# An antibody Fv against a Salinivibrio GST N-terminal domain-containing protein

A binder at this site must cover exposed proline, phenylalanine and methionine side chains while accommodating the charged and polar groups around them. Burying nonpolar surface is generally favorable, but stripping water from a polar group is costly unless it gains a partner. The site is built from helices and loops of a GST N-terminal domain-containing protein from Salinivibrio.

Target sequence: MNSHIWRHLKIRPDDPEGNIMADLNGLSLYHKEHCPFCHKVRAVMTELKLDIPLVDMNANAEEWQRLQTEGGKGMVPCLRIDQGGETQWMYESDDIIEYLRDNFA

Starting design: VH: EVQLVQSGAEVKKPGSSVKVSCKASGGSSNIDVLSWVRQAPGQGLEWMGVIDQIFDTTNYAQKFQGRVTITADESTSTAYMELSSLRSEDTAVYYCARIDDSGPRFGSWGQGTLVTVSS VL: NFMLTQPHSVSESPGKTVTISCTRSSGSIGSDSLQWYQQRPGSAPTTVIYEGTYRPSGVPDRFSGSIDSSSNSASLTISGLKTEDEADYYCQSSDVEENISVFGGGTKLTVL

This is the structural model for those sequences.
């Protein structure tokens, strides 16, 4: 297999997560379609070409309740980050955007 | 914690215009989605309009359509509300109020700007 | 546009419970777009309930919100009333798609 192609496509050395076809397992965005702040995060995902799963709070009552109880706040956008058997719930659109740019840009 | 700081009190004559500023600082300091709300002495809160920089829209309450203009300067994180053709009934405290992340609640409010319209 | 109607005033004794209503004139009242604000004299409003039922951090759990679809109304309930709860209370609903916000007329709460 050509490792140079994979190295070029995965991530740069200072970016632990790739931003193209890279393994985005463990990331999901809890959102509402018409929320402007959710749109702000989704626009950055499009810019960075990140195919992060969207969890729509209007269509997923169970996940809305999970956000409230496990995340601690019934607020969107919220980025769910599952890594190493632990779940982090990141609120605030600008913090989420900073995380995405720092890790996938 | 975004903080909103408004320009100082103004005394205006009928027929003139007033322009109130609202500067965002702390937190992200982005304006994002910000409304203007006024309160006449002894009266309730009255929504005037919104600027939404995320969807690039503005909207005004029908009562103020044609007299109010809401703008923002992203480079200075400052929103403005201009109300023209002032009357004595426009005497009020004018608030800017920013919609919080996670939806349509006014999570941050400016301190208010008293505009007095008198001859 | 729709209107939100509140009682002009309510009063109750310390330690008791008060409920303030907010009735929407047209369209459906919804928990994901309805807020309650507290305003003390000379101060800007502060949020006590958002999206119908949720409390911001720092708001005591004696403040609660509910939605009643059958009467097309929302309610703010304050239990264990304290003199510090004396304020004006406003409901507010927003239509994010239309960028429209509406405040109720306000309710003056007196704690006797």
């Amino acid at each position: 297999m050509n490792s140079h192609i994979w190295r070029h496509l995965k991530i740069r050395p200072d970016d632990p997560e790739g931003n193209i076809m890279a393994d985005l397992n463990g990331l999901s965005l809890y959102h509402k379609e018409h929320c402007p702040f959710c749109h702000k995060v989704r626009a950055v995902m499009t810019e960075l070409k990140l195919d992060i799963p969207l969890v729509d709070m209007n269509a997923n009552a169970e996940e809305w309740q999970r956000l409230q109880t496990e995340g601690g706040k019934g607020m969107v956008p919220c980025l769910r980050i599952d890594q190493g058997g632990e779940t982090q719930w990141m609120y605030e659109s600008d913090d989420i955007i900073e995380y995405l740019r720092d890790n996938f840009a | 914690e975004v903080q909103l700081v408004q320009s100082g009190a103004e005394v205006k004559k009928p027929g003139s215009s007033v322009k109130v500023s609202c500067k965002a600082s702390g937190g992200s300091s982005n304006i994002d989605v910000l409304s203007w709300v006024r309160q006449a002495p002894g009266q309730g809160l009255e929504w005037m309009g919104v600027i939404d920089q995320i969807f690039d829209t503005t909207n005004y309450a029908q009562k103020f359509q044609g007299r109010v203009t809401i703008t923002a300067d992203e480079s200075t994180s400052t929103a403005y509300m201009e109300l023209s053709s002032l009357r004595s009934e426009d005497t009020a405290v004018y608030y800017c109020a920013r919609i919080d992340d996670s939806g349509p609640r006014f999570g941050s409010w400016g301190q208010g700007t008293l505009v007095t319209v008198s001859s | 546009n729709f209107m939100l109607t509140q009682p002009h005033s309510v009063s109750e004794s310390p330690g008791k419970t008060v409920t303030i209503s907010c009735t929407r004139s047209s369209g459906s009242i919804g928990s994901d777009s309805l807020q309650w604000y507290q305003q003390r004299p000379g101060s800007a409003p502060t949020t006590v309930i958002y999206e119908g039922t949720y409390r911001p951090s720092g708001v005591p759990d004696r403040f609660s919100g509910s939605i009643d679809s059958s009467s097309n109304s929302a309610s703010l309930t304050i239990s264990g009333l304290k003199t510090e709860d004396e304020a004006d209370y406003y409901c507010q609903s927003s239509d994010v798609e239309e960028n429209i916000s509406v405040f109720g007329g306000g309710t003056k709460l007196t704690v006797l």

All structures and binding effects here come from a computer model, and none is measured. Binder residues are marked VH or VL, and numbering runs sequentially along each chain rather than by an antibody scheme. Each variant is compared with the baseline, the best design up to that point.

## The VH loops against the target helices

The first variant combines D to V at VH position 32, F to T at VH 55 and D to N at VH 101. Predicted affinity falls sharply. In the baseline, VH D32 in CDR-H1 forms a salt bridge with target K40, and VH F55 in CDR-H2 rests against target P36 and H39. VH D101 in CDR-H3 touches target F37 and hydrogen-bonds to the backbone and side chain of target S93. The model cannot place the variant reliably, and the loss cannot be assigned to any one mutation.

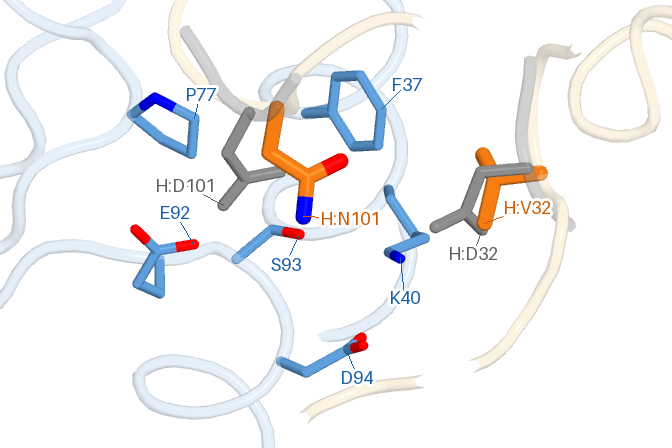
VH D101 to N and D32 to V, laid onto the baseline pose near target F37, K40 and S93, with old side chains gray, new ones orange and target residues blue. Throughout, dashed lines are the polar contacts of just the one model drawn; some don't hold up in repeat predictions, and the text doesn't count them.

## The VL side of the interface

Changing D to E at VL position 32, in CDR-L1, leaves predicted affinity about the same. Neither acid holds a steady contact with the target, so the extra length seems to offer nothing. VL E97 loses its contact with target H34 at no evident cost, and the baseline stays.

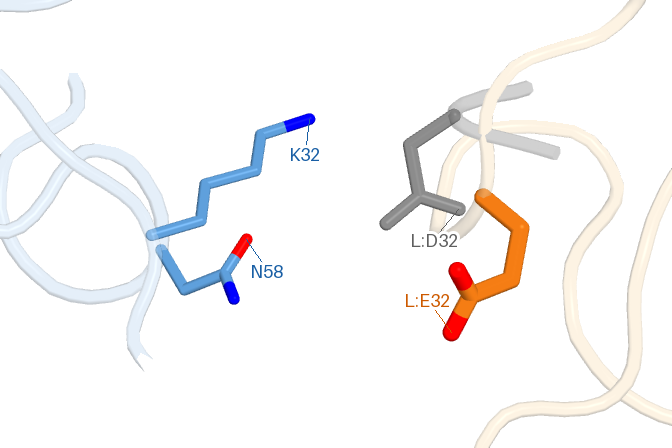
VL D32 to E, with target K32 and N58.

With Y to R at VL position 54, in CDR-L2, the design comes out about level in the prediction. The tyrosine has no stable partner in this baseline, while the arginine reaches target W64. Meanwhile VL Y50 loses target M75, so gain and loss may cancel. The mutation is not kept.

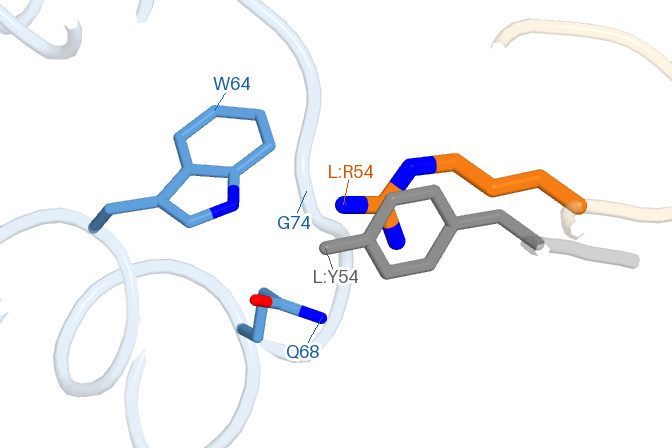
VL Y54 to R, with target W64, Q68 and G74.

Y to N at VL position 50, a framework site, makes little difference in silico. The tyrosine lies against target M75, which the smaller asparagine only grazes. That contact apparently contributes little here.

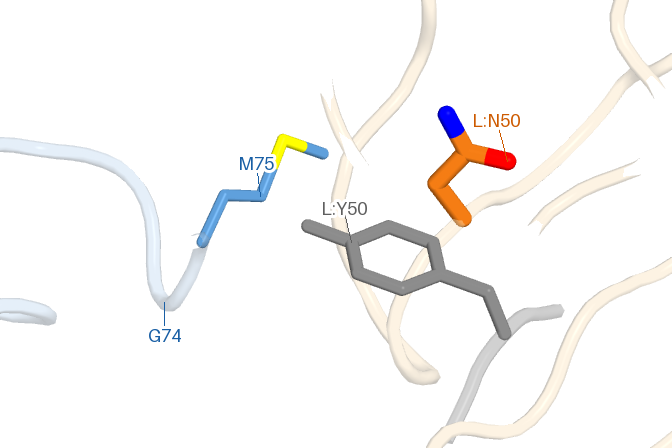
VL Y50 to N, with target G74 and M75.

Y to D at VL position 50 also leaves predicted affinity essentially unchanged. The aspartate keeps the contact with target M75. Aromatic, amide and acidic side chains thus all seem tolerated, and the baseline retains VL Y50.

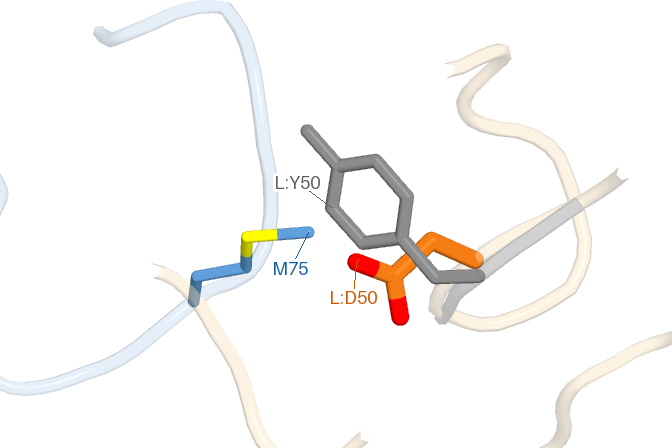
VL Y50 to D beside target M75, with the old binder laid onto the new pose.

## Around target P36 and H39

The next variant carries S to Y at VH position 28, F to V at VH 55 and D to H at VH 101. It underperforms in silico. VH S28, in CDR-H1, has no steady contact to lose, but the other mutations remove the ring against target P36 and H39 and the carboxylate at target S93. Either loss could matter, though the variant has no dependable pose to examine.

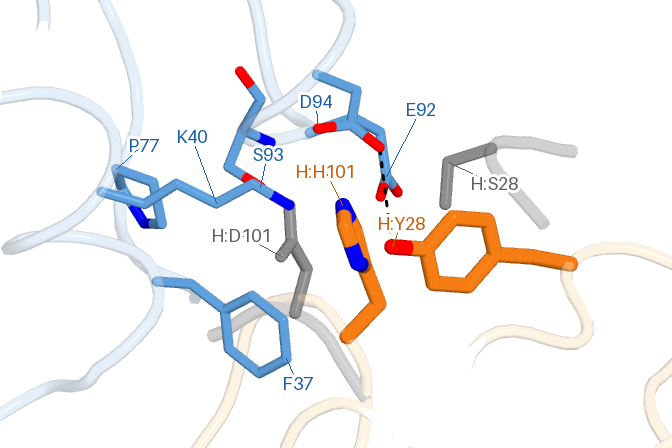
VH D101 to H and S28 to Y, with target F37, K40, S93 and D94.

Pairing V to D at VH position 33 with R to F at VH 105 makes the design far less likely to bind, by the model. VH V33 in CDR-H1 sits against target P36, whereas VH R105 in CDR-H3 has no lasting target contact. Pressing a charge against a proline ring is plausibly costly, but the new pose is uncertain and the arginine's replacement may contribute.

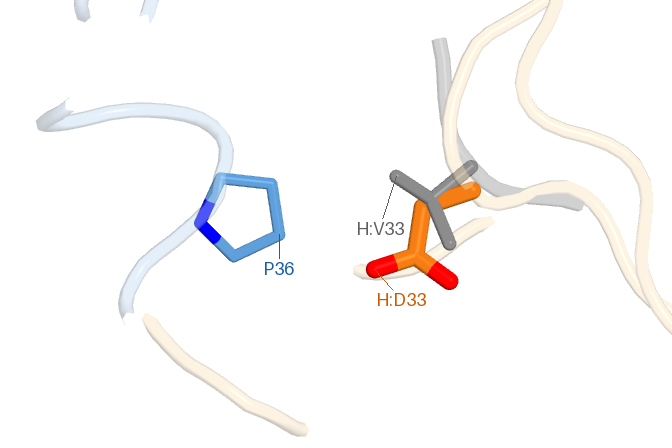
VH V33 to D beside target P36, with the variant laid onto the baseline pose.

F to L at VH position 55, S to P at VH 102 and E to I at VL 97 are tried together, and predicted affinity rises. VH L55 keeps the contacts with target P36 and H39, and VL I97 in CDR-L3 meets target H34 as the glutamate does. In CDR-H3, VH S102 only brushes target M75 and V76, while the proline fits against target M75 and E92. Proline adds nonpolar surface and may stiffen the loop, although its share of the gain is not isolated. All three mutations enter the baseline.

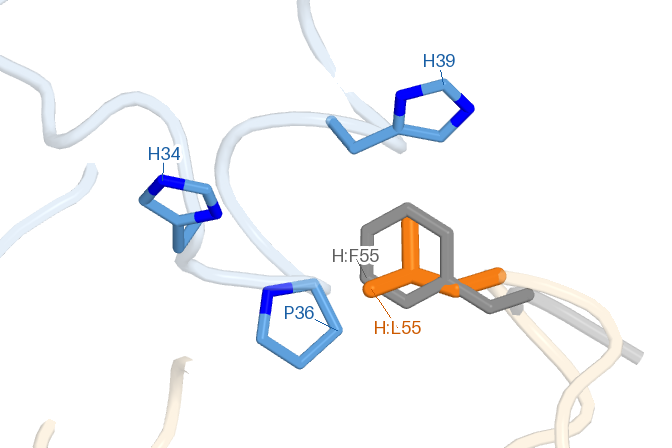
VH F55 to L, with target H34, P36 and H39.

## CDR-L2 and the target loop at G74

On this baseline, Y to K at VL position 54 comes out far behind in the prediction. VL Y54 now hydrogen-bonds to the backbone of target G74 and lies against target M75, and the lysine variant finds no reliable pose. Arginine is tolerated in the starting design, where the tyrosine is unengaged, so the cost here may reflect the loss of these newer contacts.

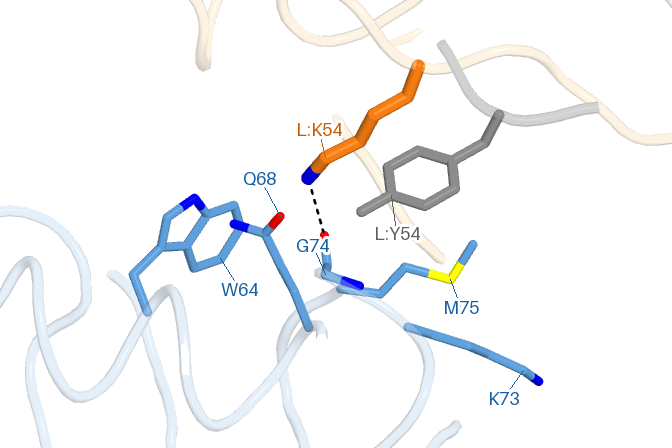
VL Y54 to K, with target K73, G74 and M75.

## CDR-H3 and its neighboring loops

When Q to T at VH position 53 accompanies D to H at VH 101, predicted affinity decreases. Neither residue at VH 53, in CDR-H2, steadily touches the target. VH H101 still meets target F37 but lacks the hydrogen bonds to target S93, which makes it the likelier cause.

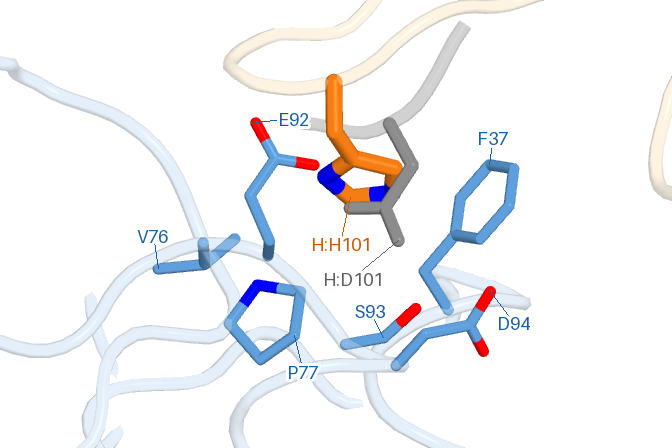
VH D101 to H, with target F37, E92 and S93.

A variant with L to F at VH position 55 and D to S at VH 100 outperforms the baseline in silico. The restored ring spans target H34 and C35 as well as P36 and H39, while VH 100 in CDR-H3 only skims target F37 before and after. Broader packing may help, as may removing an acid from a loop that approaches target E92. Both mutations are carried forward. Since leucine and phenylalanine each appear in an improved combination, their order of merit remains open.

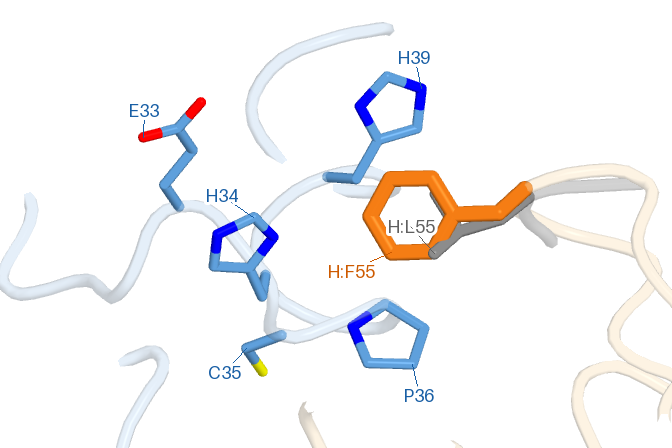
VH L55 to F, with target H34, C35, P36 and H39.

D to Q at VH position 101, on its own, makes predicted affinity fall steeply. The glutamine keeps the contact with target F37 and the hydrogen bonds to target S93, and also touches target E92. However, VH P102 loses target Y91 and E92. The longer side chain may displace the loop, though these contacts only partly explain so large a drop.

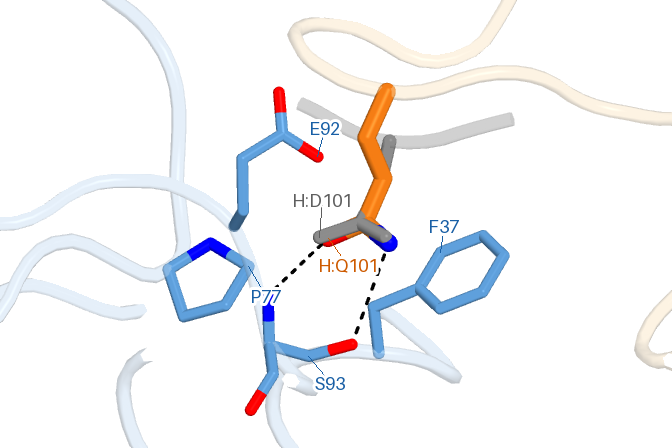
VH D101 to Q, with target F37, P77, E92 and S93.

Combining D to F at VH position 32, F to V at VH 55 and D to N at VH 101 leaves the design much less likely to bind, by the model. No trustworthy pose emerges. The mutations remove the charge paired with target K40, shrink the side chain over target P36 and neutralize the partner of target S93, and any of these could contribute.

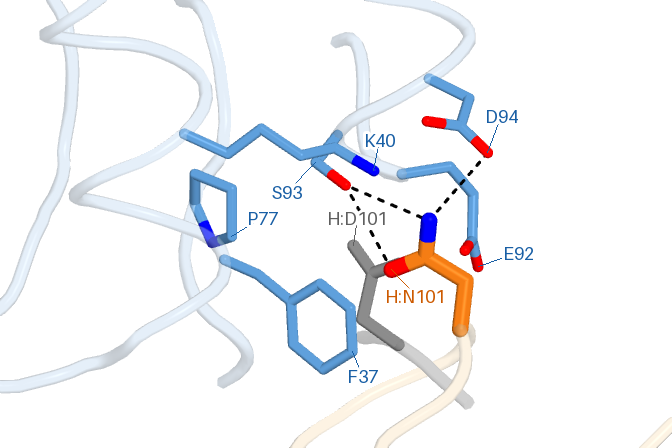
VH D101 to N, with target F37, E92 and S93.

With D to M at VH position 32 and P to L at VH 102, predicted affinity decreases greatly. Methionine cannot form the salt bridge to target K40, and leucine may not fit where the compact proline meets target M75, Y91 and E92. Both explanations are tentative because the model cannot settle on a pose.

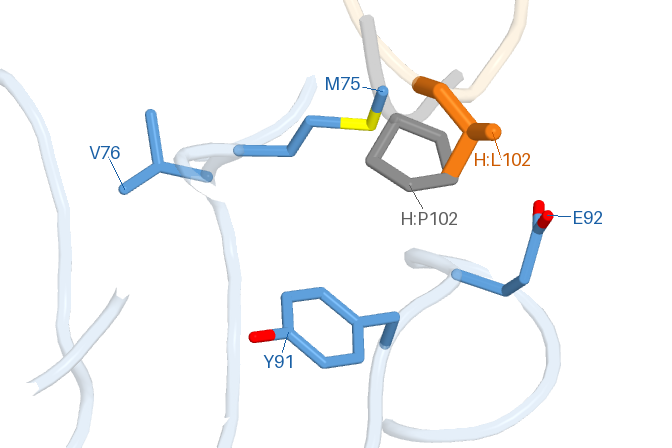
VH P102 to L, with target M75, Y91 and E92.

P to Y at VH position 104, in CDR-H3, comes out ahead in the prediction. The proline makes no steady contact, whereas the tyrosine lies against target P36. VH D101 also gains packing against target P77 and S93, and VH G103 forms a backbone-to-backbone hydrogen bond with target V76. The ring adds surface, and releasing proline's backbone constraint may let the loop settle closer. This variant becomes the baseline.

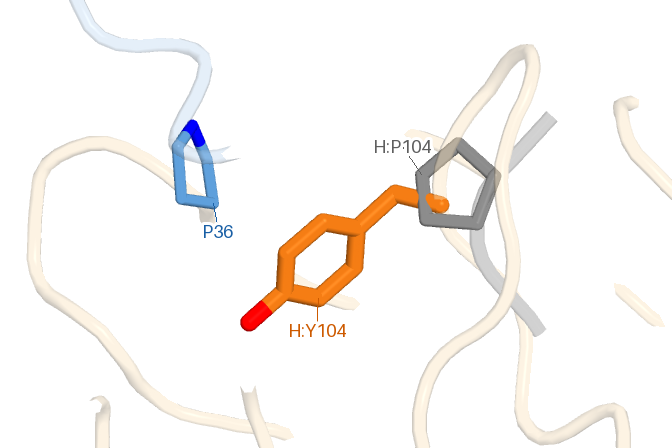
VH P104 to Y, with target P36.

Predicted affinity holds about steady with S to H at VH position 100. Both side chains scarcely reach target F37, suggesting little direct role in the interface, and the serine stays.

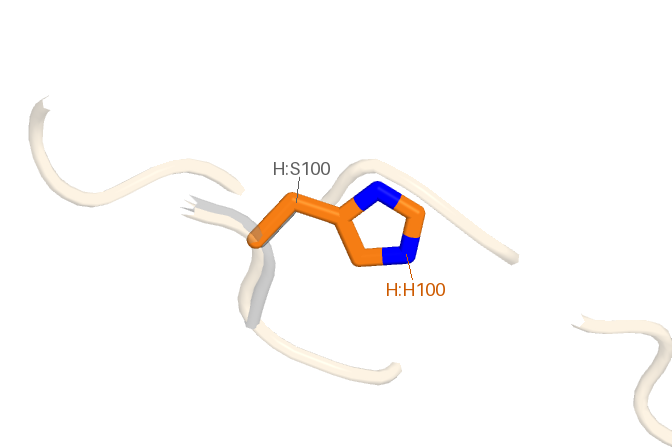
VH S100 to H, with no target residue near enough to draw.

## The interface as a whole

The best design carries VH S100, P102 and Y104 together with VL I97. It comes out far ahead of the start in the prediction, with a confidently modelled interface.

Its sequence: VH: EVQLVQSGAEVKKPGSSVKVSCKASGGSSNIDVLSWVRQAPGQGLEWMGVIDQIFDTTNYAQKFQGRVTITADESTSTAYMELSSLRSEDTAVYYCARISDPGYRFGSWGQGTLVTVSS VL: NFMLTQPHSVSESPGKTVTISCTRSSGSIGSDSLQWYQQRPGSAPTTVIYEGTYRPSGVPDRFSGSIDSSSNSASLTISGLKTEDEADYYCQSSDVIENISVFGGGTKLTVL

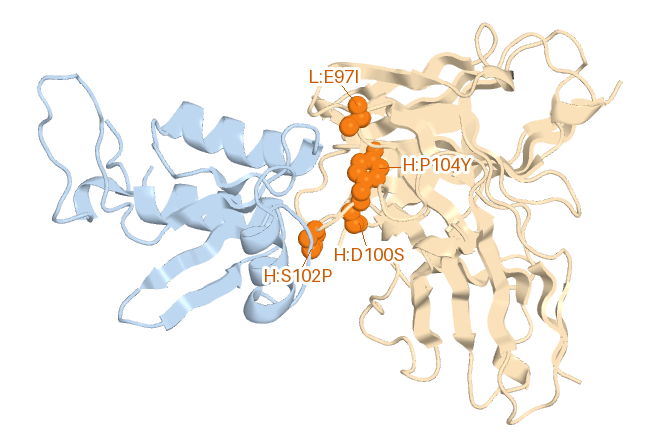
The whole complex, with the target pale blue, the binder pale orange and side chains that differ from the start as orange spheres.

The predictions favor nonpolar cover around target P36 and F37, supplied by VH V33, I54, F55, I99 and Y104, with the tyrosine's benefit shown on its own. They favor a short acid at VH 101 facing target S93, where even glutamine fares much worse. An acid at VH 32 for target K40 and a proline at VH 102 beside target M75 also appear preferred, though that evidence comes from combined mutations. Once VL 54 engages target G74 and M75, tyrosine is strongly preferred to lysine.

VL 32, VL 50 and VH 100 tolerate the substitutions tried. The changes to avoid, by the model, are replacing VH D101 or putting lysine at an engaged VL 54 and, less certainly, removing the acid at VH 32, placing a charge at VH 33 or shrinking VH 55 to valine or threonine.